Point mutations in a minibinder against an archaeal deaminase domain protein

The target is a CMP/dCMP-type deaminase domain-containing protein from unclassified Candidatus Bathyarchaeota.

Target sequence: MTQHEEFIRICHQLAIEAGKNGDHPFGAVLVVDDKILMKAKNTVNTDKDQTRHAELNLVVASQRAYPPDLIKNSTLYASTAPCLMCTAAMWSAGIRRIVYSVTYETFAKKIPGKYRYIKCGEVYSQLGTEAEITEGVLEEEGLRVYDYWPKK

Starting binder sequence: SNWSLAELQAKLAVAIAKFDLYTAMLQDVERNNPGDEERKAYDRRVIAIYSDSIDSFQRRIARKLQ

A model of the two together, with the target as the first chain:
């Protein structure tokens, strides 16, 4: 099991926890030098705040807990492709290494929607920022977290 | 990552410098603002991260030298 797979599985477990709490099933972790700095999950329903995505919660909490140098040297792991809001937050915090499991293309087939999606790699590119982005890590396994999507 | 020996040695040097910096900052807080528990906790948290990084880089360097 690769290092990326280890941390992605933790994101999957966090996503399942979020779903069990009545939130959308998304999880994220921040890692430096093989050590987890911070774990986060979606809390949009728990917090009654549509901006409380896993990645945004992660970026906010991490900046309060750690200096910018550690954040800039970290890798952000996410269970699902980050949205535009979360990508902007990651970029602002100086995060330049991103790994995620379920791509938007695969997510949209499973959970259809009607919003446009801009890949986080494209956002970084348009901002003139080099980033190391790995997608699709344990993607098939990652689809199982959406079984925990809360019902109405 | 699969960093070279030279890259690992450079990363180790940075980690040691950061460890020393935050250790000095914590000592300063203990001396000048001993009641600032939030800042002491913050500095201790950062020191612990760099301590782990130092240990990790030292192990990786040792493996490269085998």
């Amino acid at each position: 099991m690769t290092q990326h797979e280890e941390f992605i599985r933790i994101c999957h477990q966090l996503a399942i926890e979020a779903g069990k709490n009545g939130d959308h099933p998304f999880g994220a972790v921040l890692v430096v030098d093989d050590k987890i700095l911070m774990k986060a999950k979606n809390t949009v329903n728990t917090d009654k705040d549509q901006t409380r995505h896993a990645e945004l919660n992660l970026v906010v909490a991490s900046q309060r807990a750690y200096p910018p140098d550690l954040i800039k040297n970290s890798t952000l792991y996410a269970s699902t492709a980050p949205c535009l809001m979360c990508t902007a937050a990651m970029w602002s915090a100086g995060i330049r290494r991103i790994v995620y499991s379920v791509t938007y293309e695969t997510f949209a087939k499973k959970i259809p929607g009607k919003y446009r999606y801009i890949k986080c790699g494209e956002v970084y590119s348009q901002l003139g920022t080099e980033a190391e982005i790995t997608e699709g890590v344990l993607e098939e396994e990652g689809l199982r977290v959406y079984d925990y999507w809360p019902k109405k | 990552s699969n960093w070279s020996l030279a890259e690992l040695q450079a990363k180790l040097a940075v980690a040691i410098a950061k460890f020393d910096l935050y250790t000095a900052m914590l000592q300063d807080v203990e001396r000048n603002n001993p009641g600032d528990e939030e800042r002491k906790a913050y500095d201790r948290r950062v020191i612990a991260i760099y301590s782990d990084s130092i240990d990790s880089f030292q192990r990786r360097i040792a493996r490269k030298l085998q």

Nothing here rests on a binding measurement; every structure and every outcome is a prediction.

The first mutant puts Y50F into the starting binder, which serves as the template, meaning the best design so far. It comes out behind in the prediction. Tyr50, on the binder's second helix, rests against target Leu70, and Phe50 does the same. The only chemical difference is the hydroxyl, which suggests that this group is useful, although the contacts do not show why. Tyr50 stays.

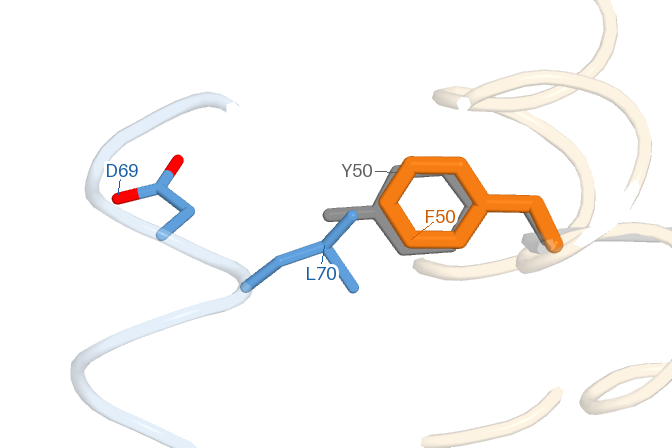
Y50F near target Asp69 and Leu70, with the old side chain in gray, the new one in orange and target residues in blue. Each close-up shows one of several predicted models, with close polar atoms joined by dashes; the description keeps to bonds found in a majority of the models.

With W3Y, predicted binding is essentially unchanged. Trp3 lies in the loop at the binder's N terminus and only grazes target Asp33, while Tyr3 makes no lasting contact with the target. There seems to be little to lose here in this template, and the mutation is not carried forward.

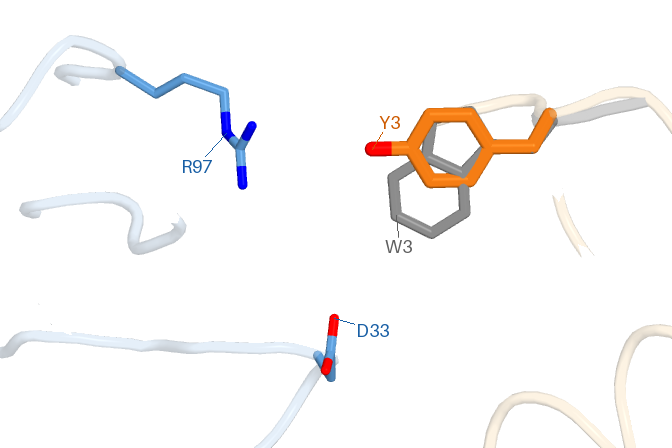
W3Y, with target Asp33 and Arg97.

Y42H, on the second helix, underperforms badly in silico. The ring of Tyr42 lies against target Ala65, Tyr66 and Pro67, where a helix runs into a loop. With histidine, the binder cannot be placed on the target with confidence, so there are no new contacts to read. A smaller, more polar ring is probably a poor match for this largely nonpolar patch.

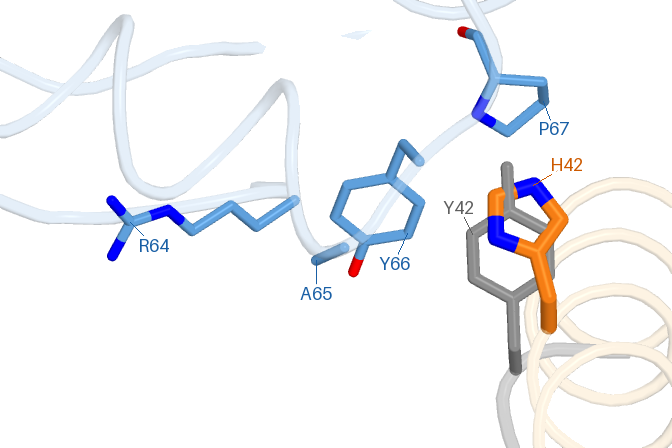
Y42H beside target Arg64, Ala65, Tyr66 and Pro67.

For Y50H, predicted affinity is far lower than the template's. Tyr50 covers target Leu70, whereas the histidine mutant has no reliable bound arrangement. Phenylalanine keeps that packing and costs less, so a large hydrophobic ring appears to suit the leucine better than a polar imidazole does.

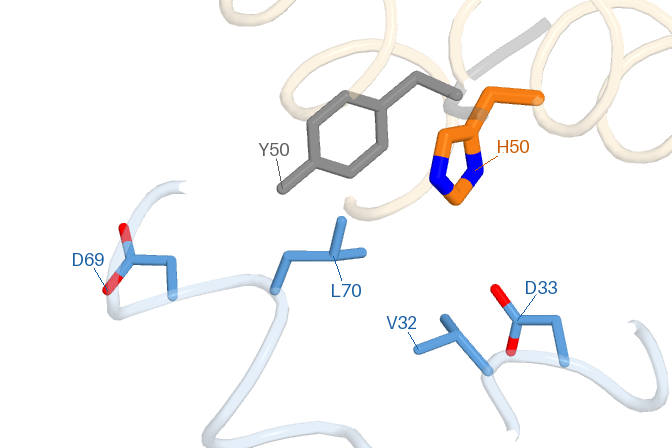
Y50H with target Val32, Asp33, Asp69 and Leu70.

The R45W mutant falls far behind in the prediction. Arg45, on the binder's second helix, donates a hydrogen bond to the backbone of target Ala65 and lies along Ala65 and Tyr66. Tryptophan yields no trustworthy complex. Its indole has a donor too, but the rigid ring presumably cannot deliver it to the spot that a long, flexible arginine reaches.

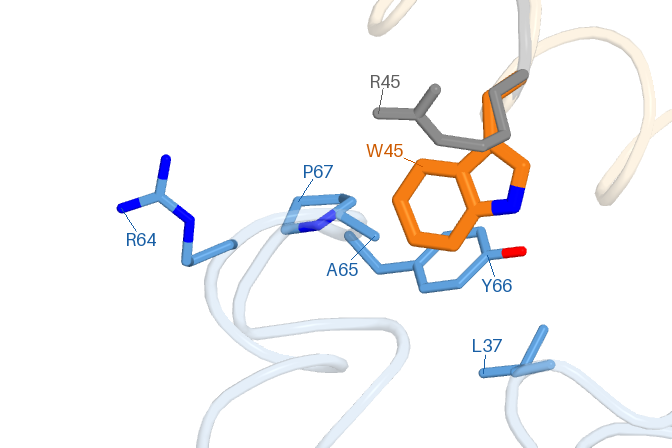
R45W laid onto the template's pose, with target Leu37, Arg64, Ala65, Tyr66 and Pro67.

V46F sharply reduces predicted binding. Val46 sits on the same helix and touches target Pro67, as do binder Tyr22 and Tyr42. With phenylalanine, the placement of the binder becomes uncertain. The likely reading is that the space around the proline is already well filled, with room for a compact branched side chain but not for another ring.

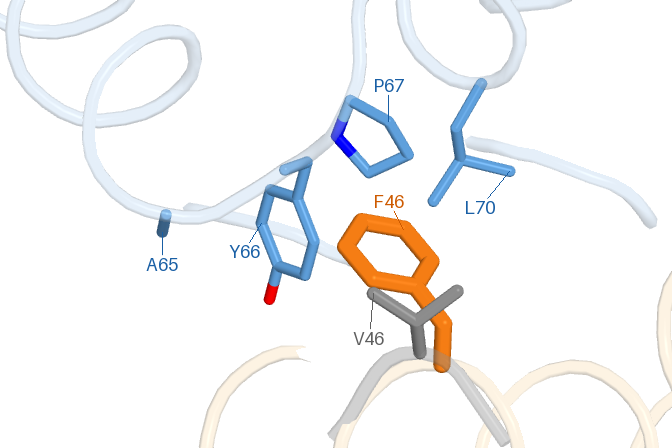
V46F near target Ala65, Tyr66, Pro67 and Leu70.

R45F underperforms in silico by a wide margin. Phenylalanine has no side-chain donor to replace the hydrogen bond from Arg45 to the backbone of target Ala65, and no dependable binding mode emerges. Together with the tryptophan result, this suggests that offering a ring to target Tyr66 cannot make up for the arginine.

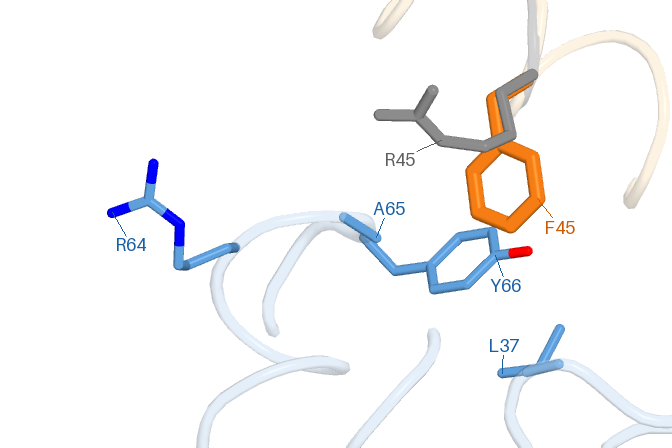
R45F superposed on the template's pose, with target Leu37, Arg64, Ala65 and Tyr66.

Predicted affinity for Y50E is much lower. The ring that lies on target Leu70 is gone, and the mutant finds no convincing position on the target. Glutamate would bring a negative charge next to a hydrophobic side chain and close to target Asp69, and either could be costly. The starting design is still the template.

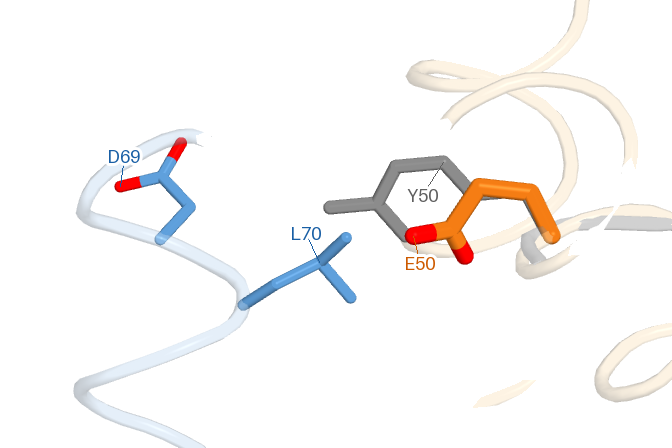
Y50E laid onto the template's pose, with target Asp69 and Leu70.

S56M comes out ahead in the prediction. Ser56, farther along the second helix, only brushes target Asp34, while the longer Met56 lies against the neighboring Asp33 in the same target loop. The gain may come from added contact surface, since methionine offers no particular chemical match to an aspartate. This mutant becomes the template.

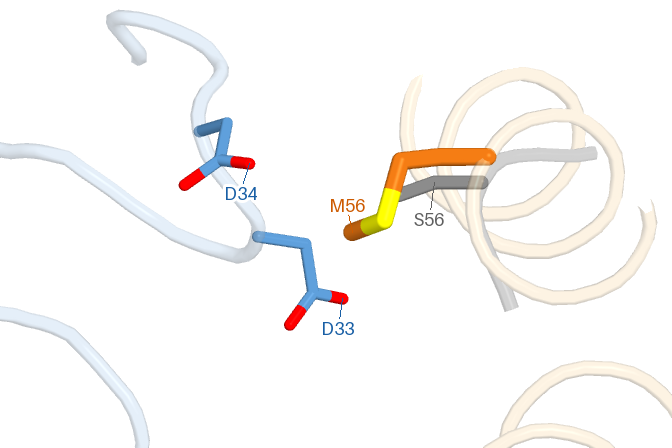
S56M beside target Asp33 and Asp34.

Y42F leaves predicted binding about where it is. Phe42 covers target Ala65, Tyr66 and Pro67 just as Tyr42 does, and elsewhere binder Ser1 picks up a hydrogen bond to target Asp34 with no net benefit. Set beside the histidine result, this points to the six-membered ring as the useful part of Tyr42, with the hydroxyl dispensable. The template keeps its tyrosine.

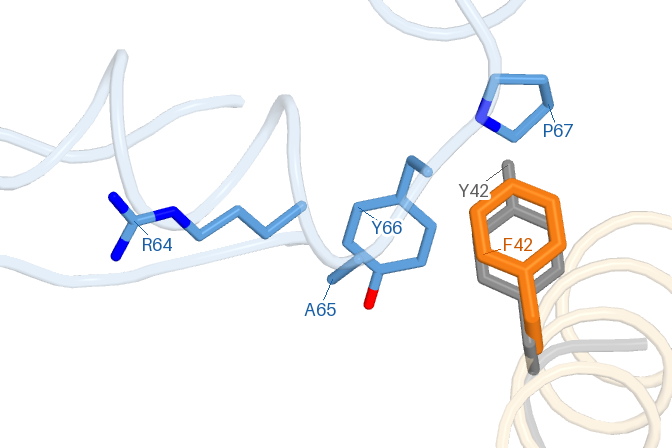
Y42F with target Arg64, Ala65, Tyr66 and Pro67.

The M56D mutant outperforms the template in silico. Asp56 gives up the methionine's packing and scarcely reaches target Asp33, and binder Ser53 loses both its hydrogen bond and its packing with that residue. The binder's N terminus engages instead: Ser1 forms hydrogen bonds to target Asp34, including through the backbone, and Trp3 settles against Asp33. An acid beside an acidic loop is not an obvious improvement, so the benefit is probably indirect, arising from this change in which binder residues meet the loop. Asp56 is carried forward.

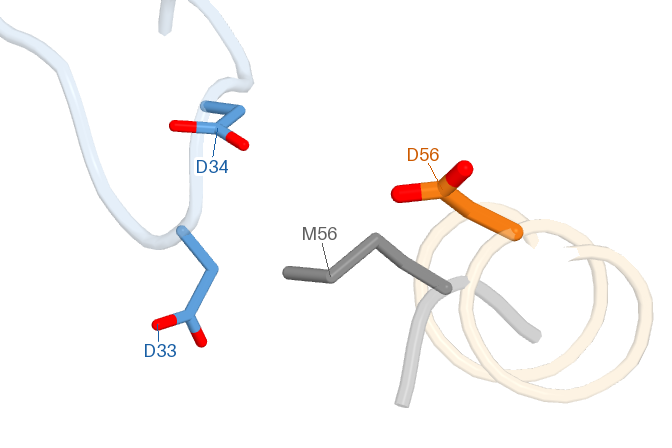
M56D near target Asp33 and Asp34.

With R45K, predicted binding is greatly reduced. Lys45 keeps the positive charge, the hydrogen bond to the backbone of target Ala65 and the contact with Tyr66. It no longer packs against Ala65, however, and binder Ile49 loses touch with target Leu37. Charge and a donor are apparently not enough, and the broad, flat guanidinium of arginine may be what seats this part of the helix.

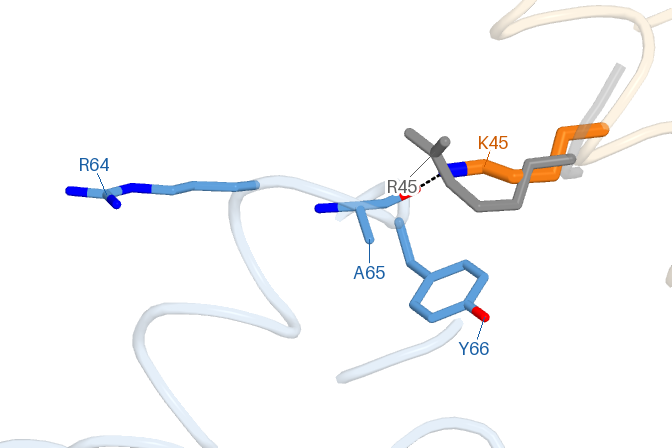
R45K beside target Arg64, Ala65 and Tyr66.

D56A comes out far behind in the prediction. Asp56 has only a glancing contact with target Asp33, and Ala56 has no persistent one. The larger changes lie elsewhere: binder Ser1 loses its hydrogen bonds to target Asp34, Trp3 leaves target Asp33, and binder Ser53 returns to it. This reverses the rearrangement seen with M56D and supports the idea that Asp56 acts through other binder residues. The template retains Asp56.

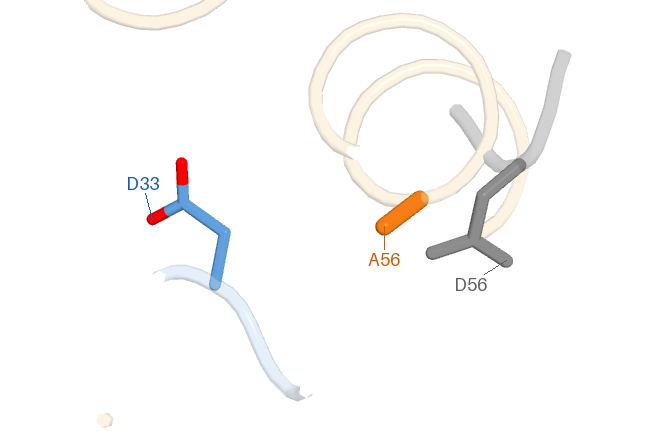
D56A with target Asp33.

R45I gives a far lower predicted affinity. Isoleucine is short, branched and nonpolar, so its side chain cannot reproduce the hydrogen bond from Arg45 to target Ala65, and the modelled complex is too uncertain to interpret. Aromatic, aliphatic and lysine replacements all cost heavily, which implies that the site needs arginine's reach, shape and polarity together.

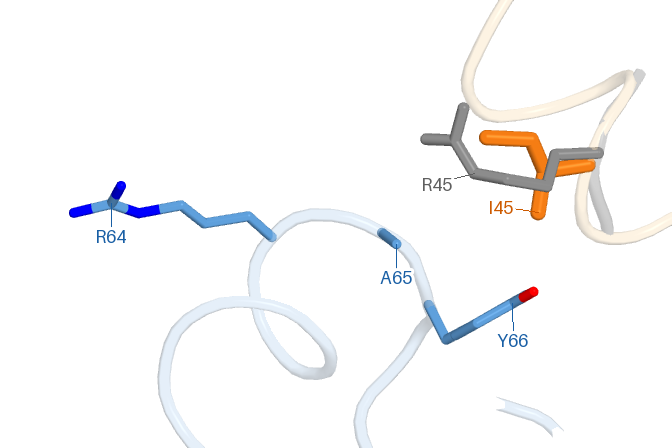
R45I overlaid on the template's pose, with target Arg64, Ala65 and Tyr66.

I49W improves predicted binding greatly. In the template, Ile49 sits midway along the second helix and touches target Leu37, Tyr66 and Leu70. Trp49 keeps both leucines, gives up Tyr66, and spreads onto the target's strand residues Val32, Lys35 and Ile36. Binder Ser53 also gains a hydrogen bond to target Lys35, and binder Arg60 now packs against target Asp34. The wide indole seems to cover a mostly hydrophobic surface that isoleucine only partly reaches. This mutant is the new template.

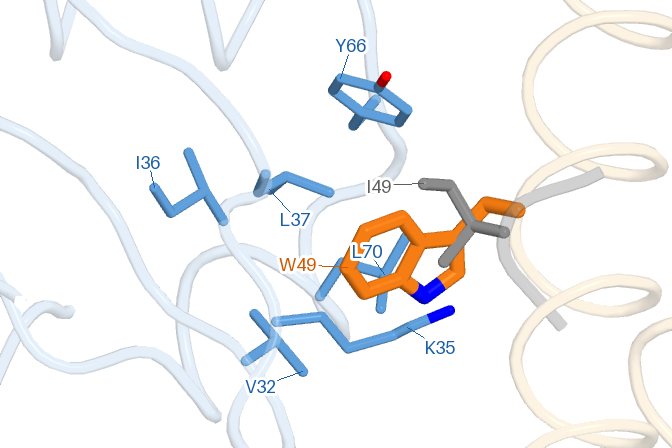
I49W among target Val32, Lys35, Ile36, Leu37, Tyr66 and Leu70.

Y42M underperforms in silico. Met42 still meets target Ala65, Tyr66 and Pro67, but binder Tyr50 loses a hydrogen bond that it makes to target Asp69 in this template, and binder Arg60 no longer packs against target Asp34. A flexible nonpolar chain may cover the patch while holding the helix less firmly than a ring does. Tyr42 stays.

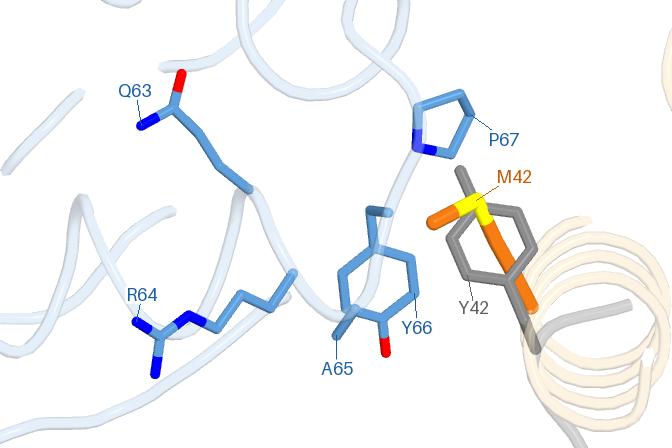
Y42M near target Gln63, Arg64, Ala65, Tyr66 and Pro67.

Y42F, now made alongside Trp49 and Asp56, comes out about level in the prediction. Phe42 preserves the tyrosine's packing against target Ala65, Tyr66 and Pro67, and nothing shifts elsewhere. The same result in a different background strengthens the inference that the ring does the work here. The template is unchanged.

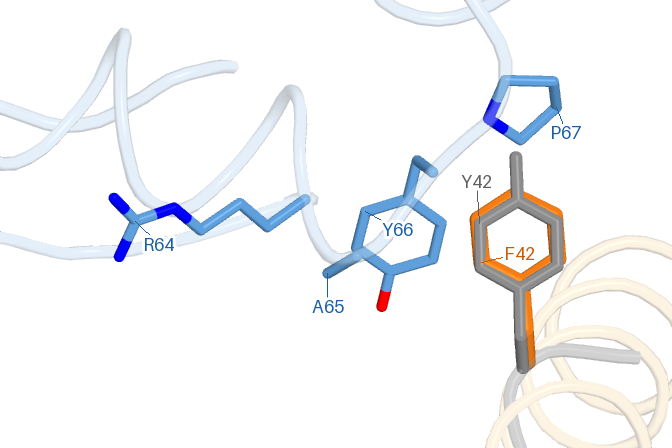
Y42F beside target Arg64, Ala65, Tyr66 and Pro67.

For D52S, predicted affinity is about the same as the template's. Asp52, on the second helix, forms a salt bridge with target Lys35, and Ser52 replaces it with a hydrogen bond. Binder Asp56 also comes into contact with that lysine, while binder Arg60 loses its packing against target Asp34. These changes may offset one another, and a neutral polar partner seems adequate for the lysine. Asp52 is kept.

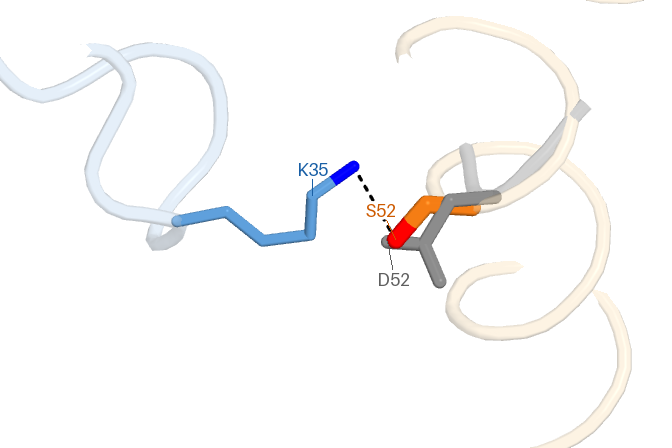
D52S with target Lys35.

K18L strongly reduces predicted binding. Lys18 reaches from the binder's first helix to form a salt bridge with target Asp69. Leu18 makes no stable contact with the target, and the hydrogen bond from binder Tyr50 to Asp69 disappears as well. Leaving that carboxylate without its polar partners is a plausible cause of the drop, and the mutation is not carried forward.

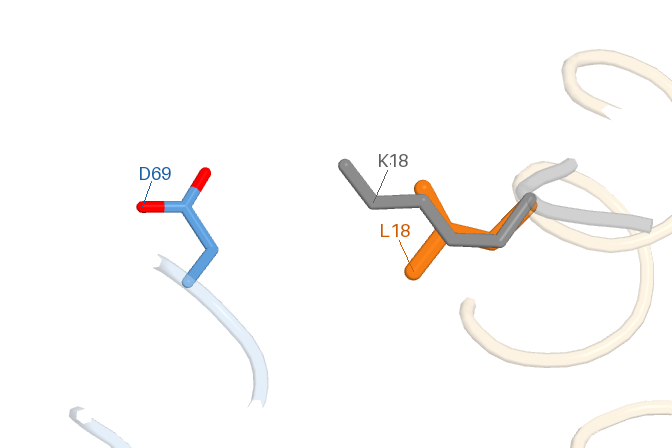
K18L with target Asp69.

The best design overall is the template produced by I49W. It differs from the start by I49W and S56D, the latter reached by way of methionine. It comes out far ahead of the starting design in the prediction, and its interface is modelled with confidence.

Final binder sequence: SNWSLAELQAKLAVAIAKFDLYTAMLQDVERNNPGDEERKAYDRRVIAWYSDSIDDFQRRIARKLQ

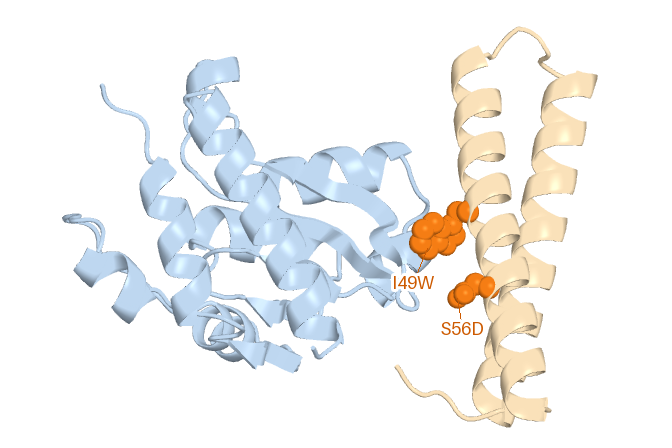
The whole final complex, with the target in pale blue, the binder in pale orange and the side chains that differ from the start as orange spheres.

Against this target, the predictions favor a helix that spans the stretch from Val32 to Leu37 and the stretch from Ala65 to Leu70. At binder position 49 they favor tryptophan, which is broad enough to touch both. Position 42 does best with a six-membered aromatic ring, tyrosine or phenylalanine, over target Ala65, Tyr66 and Pro67. Position 45 calls for arginine at the backbone of target Ala65, and position 46 for a compact residue such as valine against Pro67. Binder Tyr50 supplies a ring for target Leu70 and a hydroxyl for Asp69, which also pairs with binder Lys18.

Near the target's acidic loop, the predictions favor aspartate at position 56, apparently because it helps binder Ser1 and Trp3 engage target Asp33 and Asp34. Binder Lys11 and Arg60 form salt bridges with that loop in the final model, though neither is tested by mutation. Position 52 accepts either aspartate or serine as a partner for target Lys35. The changes to avoid, as far as the predictions go, are histidine or methionine at 42, a bulky ring at 46, phenylalanine and especially histidine or glutamate at 50, alanine at 56, a nonpolar residue such as leucine at 18, and replacement of Arg45, even by lysine.